Side-chain requirements of a minibinder for a Pseudomonas prophage PssSM-02 protein

The site on this protein from the Pseudomonas prophage PssSM-02 poses a problem of mixed chemistry. Its helices display leucine, isoleucine and valine alongside acidic and basic side chains, so a binder must cover a nonpolar surface while leaving each nearby charge with water or a suitable partner.

Target sequence: MGQRQTQILKHDLKAVAEDLKWASVDLVQIAERLRGTENESDAWAILRIVGVLINGEDRLSKYAAEVKSGRIARSKA

Starting binder, a helical design of 72 residues: SLRRLERHLERFERALDAGDLDEAAVMALRVRQAAIDLLAERGGPPEEVEFARSRLRRSYRRPGLEPERRSQ

The predicted pose of the binder on its target:
């Protein structure tokens, strides 16, 4: 049966969004350490990746809000 | 390296598009891990590298075993 998995998935949406937030924080700090060094281009690439993670955070937050509202009426009709 | 970060990020995005949240969470952690490894390779201070690694281990990796903060 998958009932528990569905409920776990709903809570996991928020947890995954938190993970992305922490990943972004760590990545920014790492980029700051590389900035001003020979590895400046790595810092720029990392900051680009942060942008993608922030976008993923936003997508998950919207999906979690829909699941939380209970309007997940699956009927695409 | 940076290539590894980018590959993990692509998988993260694909997992989100597919609705595979377990995979997305794993890929986010792998992105963090690869970035920490890159910092270490580039001579990052050992104390900062270890702090980031410790935080990654202690942060909630929600994983699978003790999921819950479901507050009852």
């Amino acid at each position: 049966m998958g009932q528990r998995q569905t409920q776990i998935l709903k809570h996991d949406l928020k947890a995954v969004a938190e993970d992305l937030k922490w990943a972004s924080v760590d990545l920014v700090q790492i980029a700051e350490r590389l900035r001003g060094t020979e590895n400046e281009s790595d810092a720029w690439a990392i900051l680009r990746i942060v942008g993608v993670l922030i976008n993923g955070e936003d997508r998950l937050s919207k999906y979690a809000a829909e699941v939380k509202s209970g309007r997940i009426a699956r009927s695409k009709a | 390296s940076l290539r590894r970060l980018e590959r993990h990020l692509e998988r993260f995005e694909r997992a989100l598009d597919a609705g595979d949240l377990d995979e997305a969470a794993v890929m986010a952690l792998r992105v963090r891990q690869a970035a920490i490894d890159l910092l270490a390779e580039r001579g990052g201070p050992p104390e900062e590298v270890e702090f980031a690694r410790s935080r990654l281990r202690r942060s909630y990796r929600r994983p699978g075993l003790e999921p819950e903060r479901r507050s009852q």

Every structure and effect reported here comes from a computed assessment of the interface, not from measurement. Substitutions are always in the binder. Each mutant is built on and compared with the current lead, which is initially the starting design.

1. L2->R + A35->Y + R62->V alters all three binder helices. L2 rests against target D42 and A45, A35 meets target L27, and R62 touches target A15 while pairing with D19. The combination is expected to hurt. No reliable arrangement of the complex emerges, so the cause is uncertain, although crowding at position 35 and the removal of a salt bridge are both plausible.

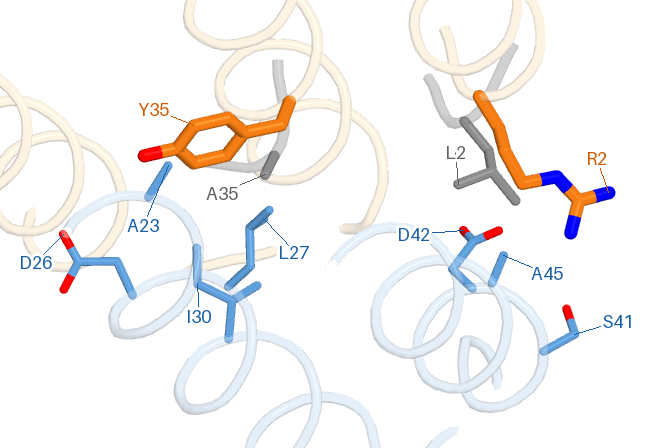
A35->Y and L2->R near target L27, I30, D42 and A45, with old side chains in gray, new ones in orange and target residues in blue. These views use one predicted model apiece and draw its polar contacts as dashes; the text counts only contacts that most of the models share.

2. L21->P replaces a leucine at the start of helix 2 that contacts target L9 and L13. Little change is expected, and the leucine stays. Proline keeps both contacts and adds target Y63. It is probably tolerated because the first turn of a helix does not need the backbone amide hydrogen that proline lacks.

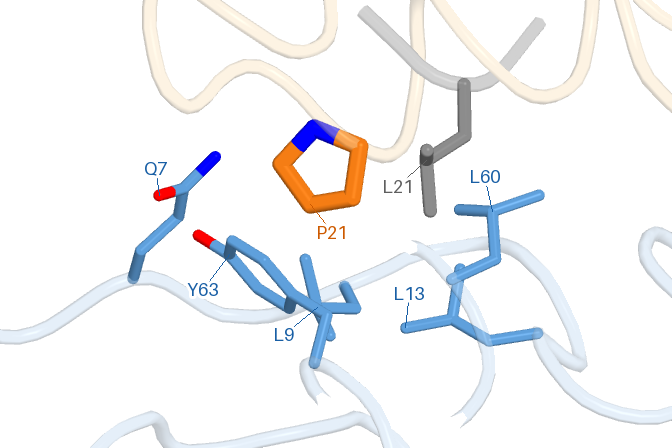
L21->P beside target L9, L13 and Y63.

3. R55->V exchanges a helix 3 arginine that lies against target W22 and forms a salt bridge with target D26. This is expected to hurt greatly. The binder can no longer be placed with confidence, but a short, neutral valine presumably cannot replace either the charge pairing or the long reach to the tryptophan.

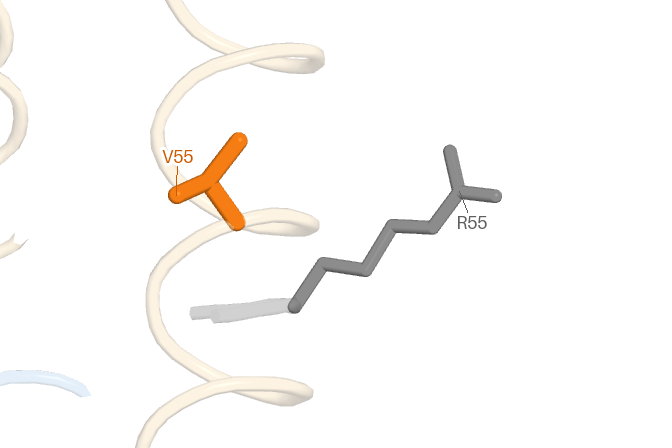
R55->V, with the old binder overlaid on the new pose and no target residue near enough to draw.

4. In F12->K + E48->R, the helix 1 phenylalanine originally contacts target L20, L53 and G56, and the helix 3 glutamate pairs with target R33. Together the substitutions are expected to hurt, and the binder's placement becomes uncertain. Lysine would bring charge into a nonpolar patch and arginine would face another arginine, so either could be responsible.

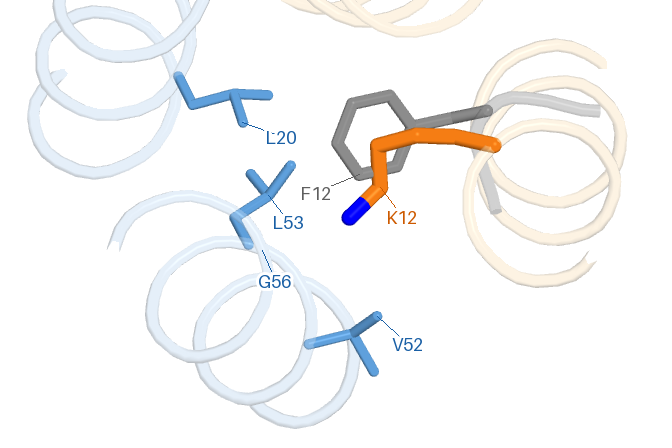
F12->K among target L20, V52, L53 and G56.

5. R32->W changes the middle of helix 2, where arginine touches target W22 and A23 and pairs with D26. The substitution is expected to help, and this mutant becomes the current lead. Tryptophan lies against target D19, A23 and L27, and the binder shifts, gaining a backbone hydrogen bond between its L16 and target R59. The broad ring and the adjusted fit appear to outweigh the lost salt bridge.

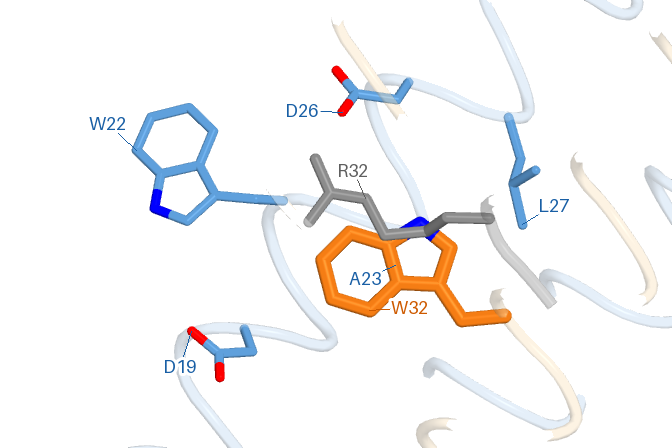
R32->W with target D19, W22, A23, D26 and L27.

6. D17->L + E48->R replaces two acids, which pair with target R59 and R33 respectively. The mutant is expected to hurt the interface. Leucine only grazes target R59, while the new arginine hydrogen-bonds to target Q29 but sits close to the positive R33. Losing both charge pairs is the likely cost, though their shares cannot be separated.

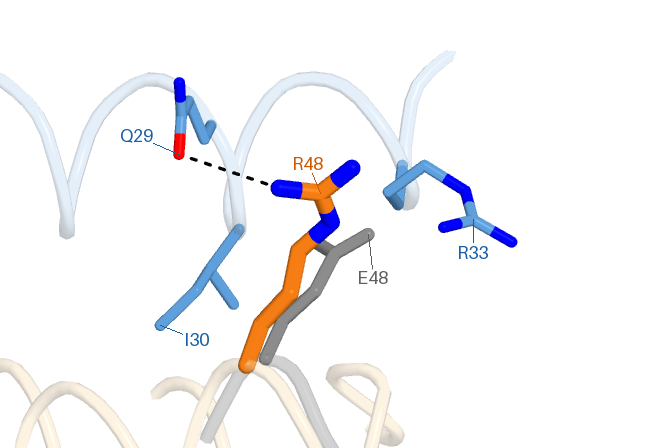
E48->R near target Q29, I30 and R33.

7. R42->T + E48->K again alters the partner of target R33, along with an arginine ending helix 2 that pairs with target D42 and makes a backbone hydrogen bond with target N39. The pair is expected to hurt. In a shifted complex, threonine touches target I30 and lysine scarcely reaches target Q29. Both salt bridges disappear, which may account for the decline.

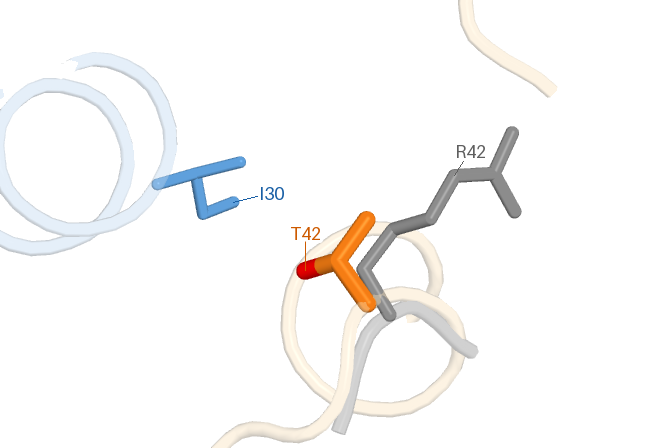
R42->T beside target I30, with the old binder overlaid on the new pose.

8. A25->M + P63->L enlarges two residues facing the same stretch of target helix. A25 in helix 2 contacts target H11 and V16, and P63 in helix 3 only brushes that histidine. These substitutions are expected to help, and both join W32 in the current lead. Methionine covers target D12, L13 and V16, and leucine meets target D12 and V16. Fuller packing is a likely reason, and removing proline may also steady helix 3, but neither substitution is tested alone.

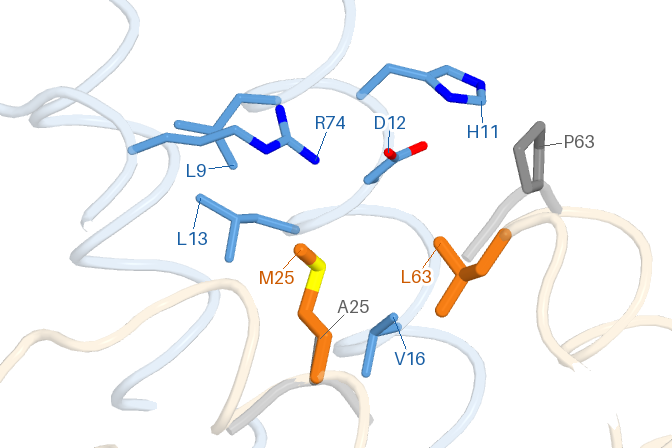
A25->M and P63->L around target H11, D12, L13 and V16.

9. V49->W puts a large ring in place of a helix 3 valine that touches target I30. It is expected to hurt. Tryptophan finds no consistent partner, and binder L39 loses contact with target A31 and I46. The added bulk seems to disturb neighboring packing without contributing any of its own.

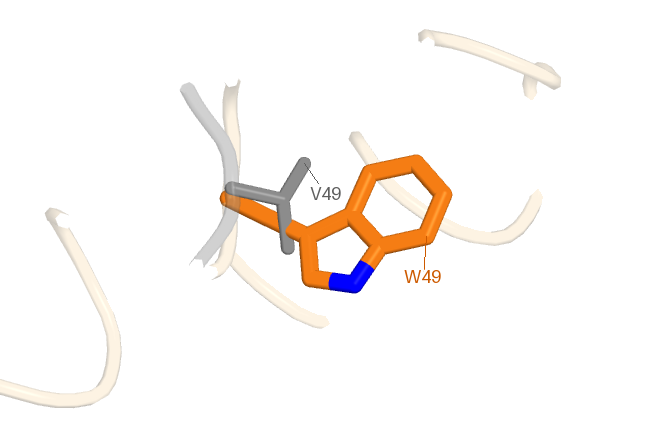
V49->W, with the old binder overlaid on the new pose and no target residue within drawing range.

10. R42->Y + E48->D revisits the partners of target D42 and R33, this time keeping the negative charge at position 48. The change is expected to hurt. Tyrosine contacts target I30 and L34 and hydrogen-bonds to D42, whereas aspartate makes no lasting contact. Being one methylene shorter than glutamate, it may fall short of target R33, although the tyrosine could share the blame.

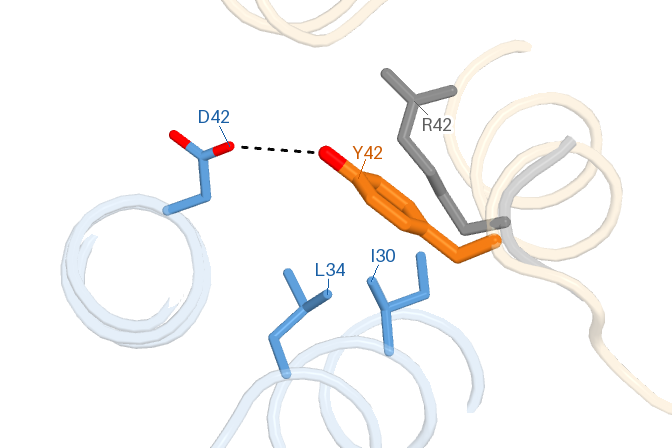
R42->Y with target I30, L34 and D42, the old binder overlaid on the new pose.

11. E13->S + I36->A + R42->E changes a glutamate resting on target V52, an isoleucine just touching target L27, and the arginine that engages target N39 and D42. The set is expected neither to help nor to hurt, and it is not retained. All three new residues make only glancing contacts, while binder L2, L9 and F12 pick up target D42, L53 and L20 respectively. These gains may offset the losses, and the salt bridge from binder R42 appears dispensable in this setting.

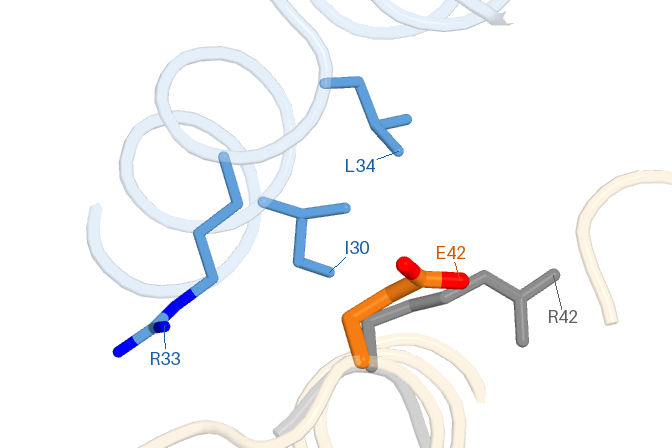
R42->E near target I30, R33 and L34, the old binder overlaid on the new pose.

12. A28->E replaces a helix 2 alanine that sits against target L20. This single substitution is expected to hurt severely. Glutamate presses on target L20 and L53 and approaches the negative E57. Burying a carboxylate among leucines, close to another acid, probably costs hydration with no favorable pairing in return.

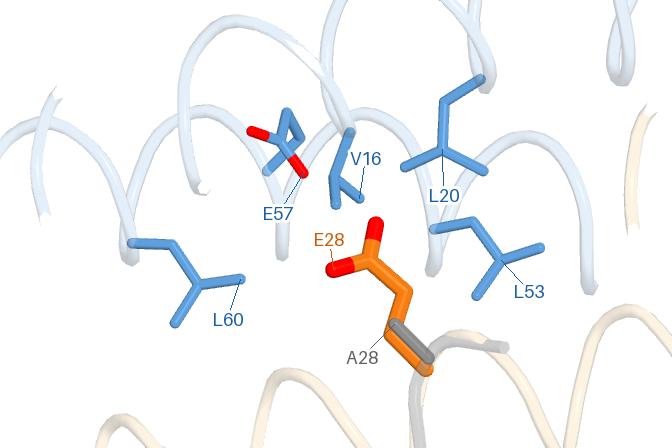
A28->E among target L20, L53 and E57.

13. L16->E + A28->F varies the same alanine together with a helix 1 leucine that contacts target R59 and L60 and makes backbone hydrogen bonds with target R59 and Y63. The mutant is expected to hurt by a wide margin. Glutamate pairs with target R59, but binder D17 loses its own bridge to that residue. Phenylalanine reaches target L20, L53, G56 and L60, so more contacts need not mean a better fit. The ring may overfill the space, the leucine's packing may be missed, or both.

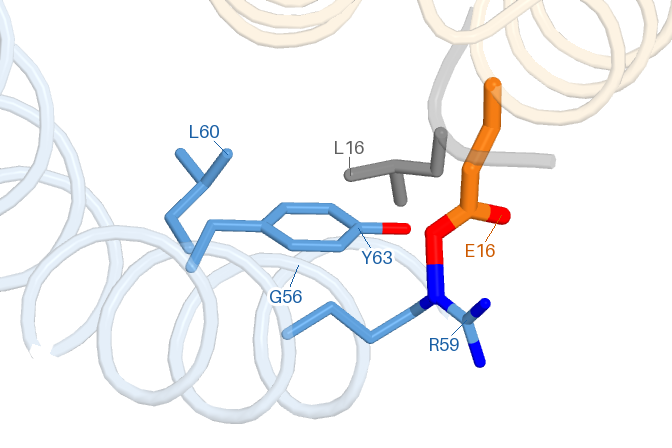
L16->E beside target G56, R59, L60 and Y63.

14. G19->L + L39->Y + G43->M replaces two loop glycines, which lightly touch target Y63 and L34 respectively, and a helix 2 leucine nestled among target L27, I30, A31 and I46. Taken together, they are expected to hurt. The new leucine rests on target Y63 and methionine skims target R33. Tyrosine hydrogen-bonds to target Q29 but keeps only I30 of the four former partners. Poorer filling of that pocket is a plausible cause, as is reduced loop flexibility.

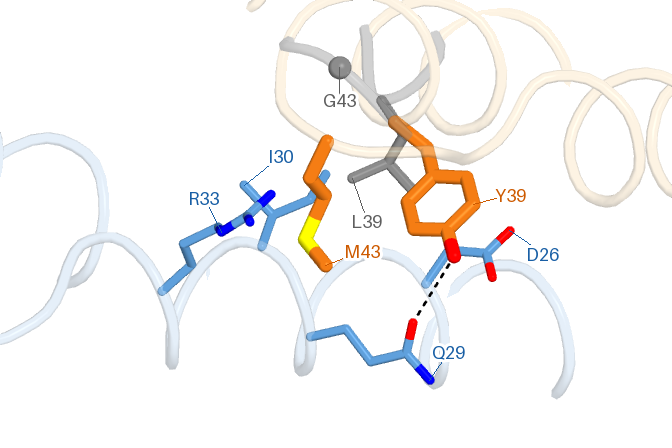
L39->Y and G43->M near target Q29, I30 and R33, the old binder overlaid on the new pose.

15. S59->D alters a helix 3 serine that hydrogen-bonds to target D19. Aspartate here is expected to hurt. It remains against target D19, but the hydrogen bond gives way to a meeting of like charges and the binder shifts. Repulsion is the simplest interpretation.

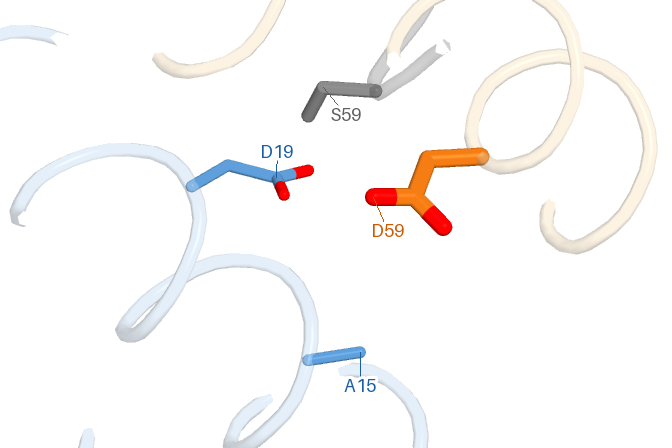
S59->D beside target A15 and D19.

16. L39->K + R55->V + S59->R changes the leucine in the pocket around target I30, the arginine on target W22 and D26, and the serine bonded to target D19. The net effect is expected to hurt. With the binder repositioned, lysine pairs with target D26 and the new arginine with target D19, while valine has no stable contact. Two new salt bridges apparently fail to repay the vacated pocket and the loss of binder R55.

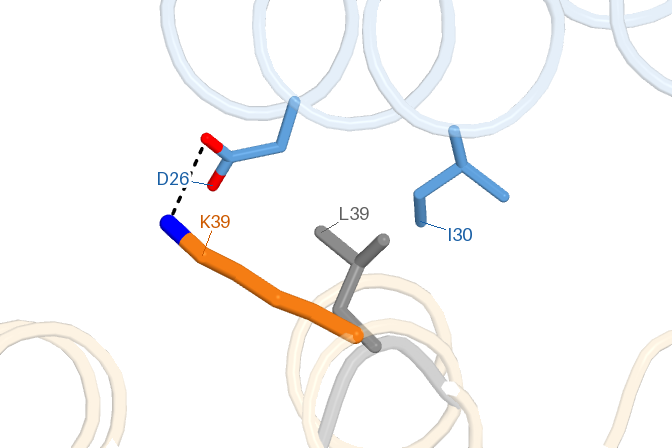
L39->K near target D26 and I30, the old binder overlaid on the new pose.

17. D22->R + A35->S + I36->V lies entirely in helix 2. In the current lead, D22 pairs with target R74, A35 contacts target L27, and I36 grazes the same leucine. The combination is expected to help, and all three substitutions are kept. Arginine now pairs with target D12, while serine and valine preserve their predecessors' contacts. The new salt bridge is the most visible explanation, but its contribution is not isolated.

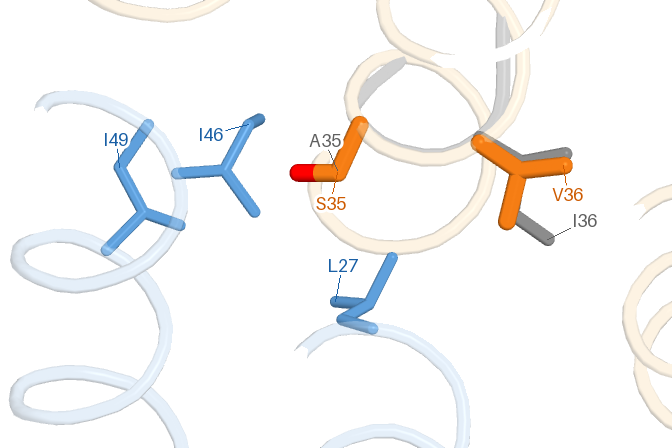
A35->S and I36->V with target L27, I46 and I49.

The best design overall is mutant 17, which carries D22->R + A25->M + R32->W + A35->S + I36->V + P63->L. Its interface is modelled with confidence and is predicted to be far better than that of the starting design.

Final sequence: SLRRLERHLERFERALDAGDLREAMVMALRVWQASVDLLAERGGPPEEVEFARSRLRRSYRRLGLEPERRSQ

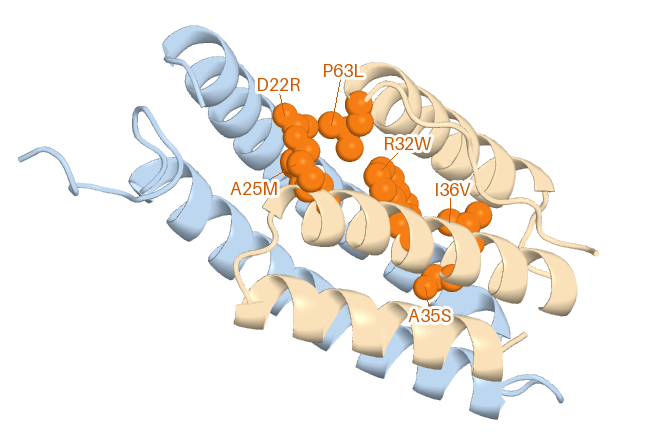
The whole final complex, with the target in pale blue, the binder in pale orange and side chains that differ from the start as orange spheres.

The predictions favor a nonpolar center with side chains sized to their positions. On the binder, this means tryptophan at 32 over target A23, a small alanine at 28 against target L20, and leucine at 39 in the pocket around target I30. Binder M25 and L63, supported as a pair, cover target V16. Binder F12 and L16 extend the packing along the target helix from V52 to L60, although they, like L39, are varied only in combination.

Around this center, the predictions favor polar partners of suitable charge and reach. The clearest cases are binder R55 at target W22 and D26, and binder S59 at target D19. Combined substitutions also support binder E48 opposite target R33, D17 opposite target R59, R62 opposite target D19 and R22 opposite target D12, with a small residue at binder position 35. The changes to avoid are charge within the nonpolar center, an acid facing target D19, a bulky ring at binder position 49, and shortened or charge-reversed partners for target D26 and R33.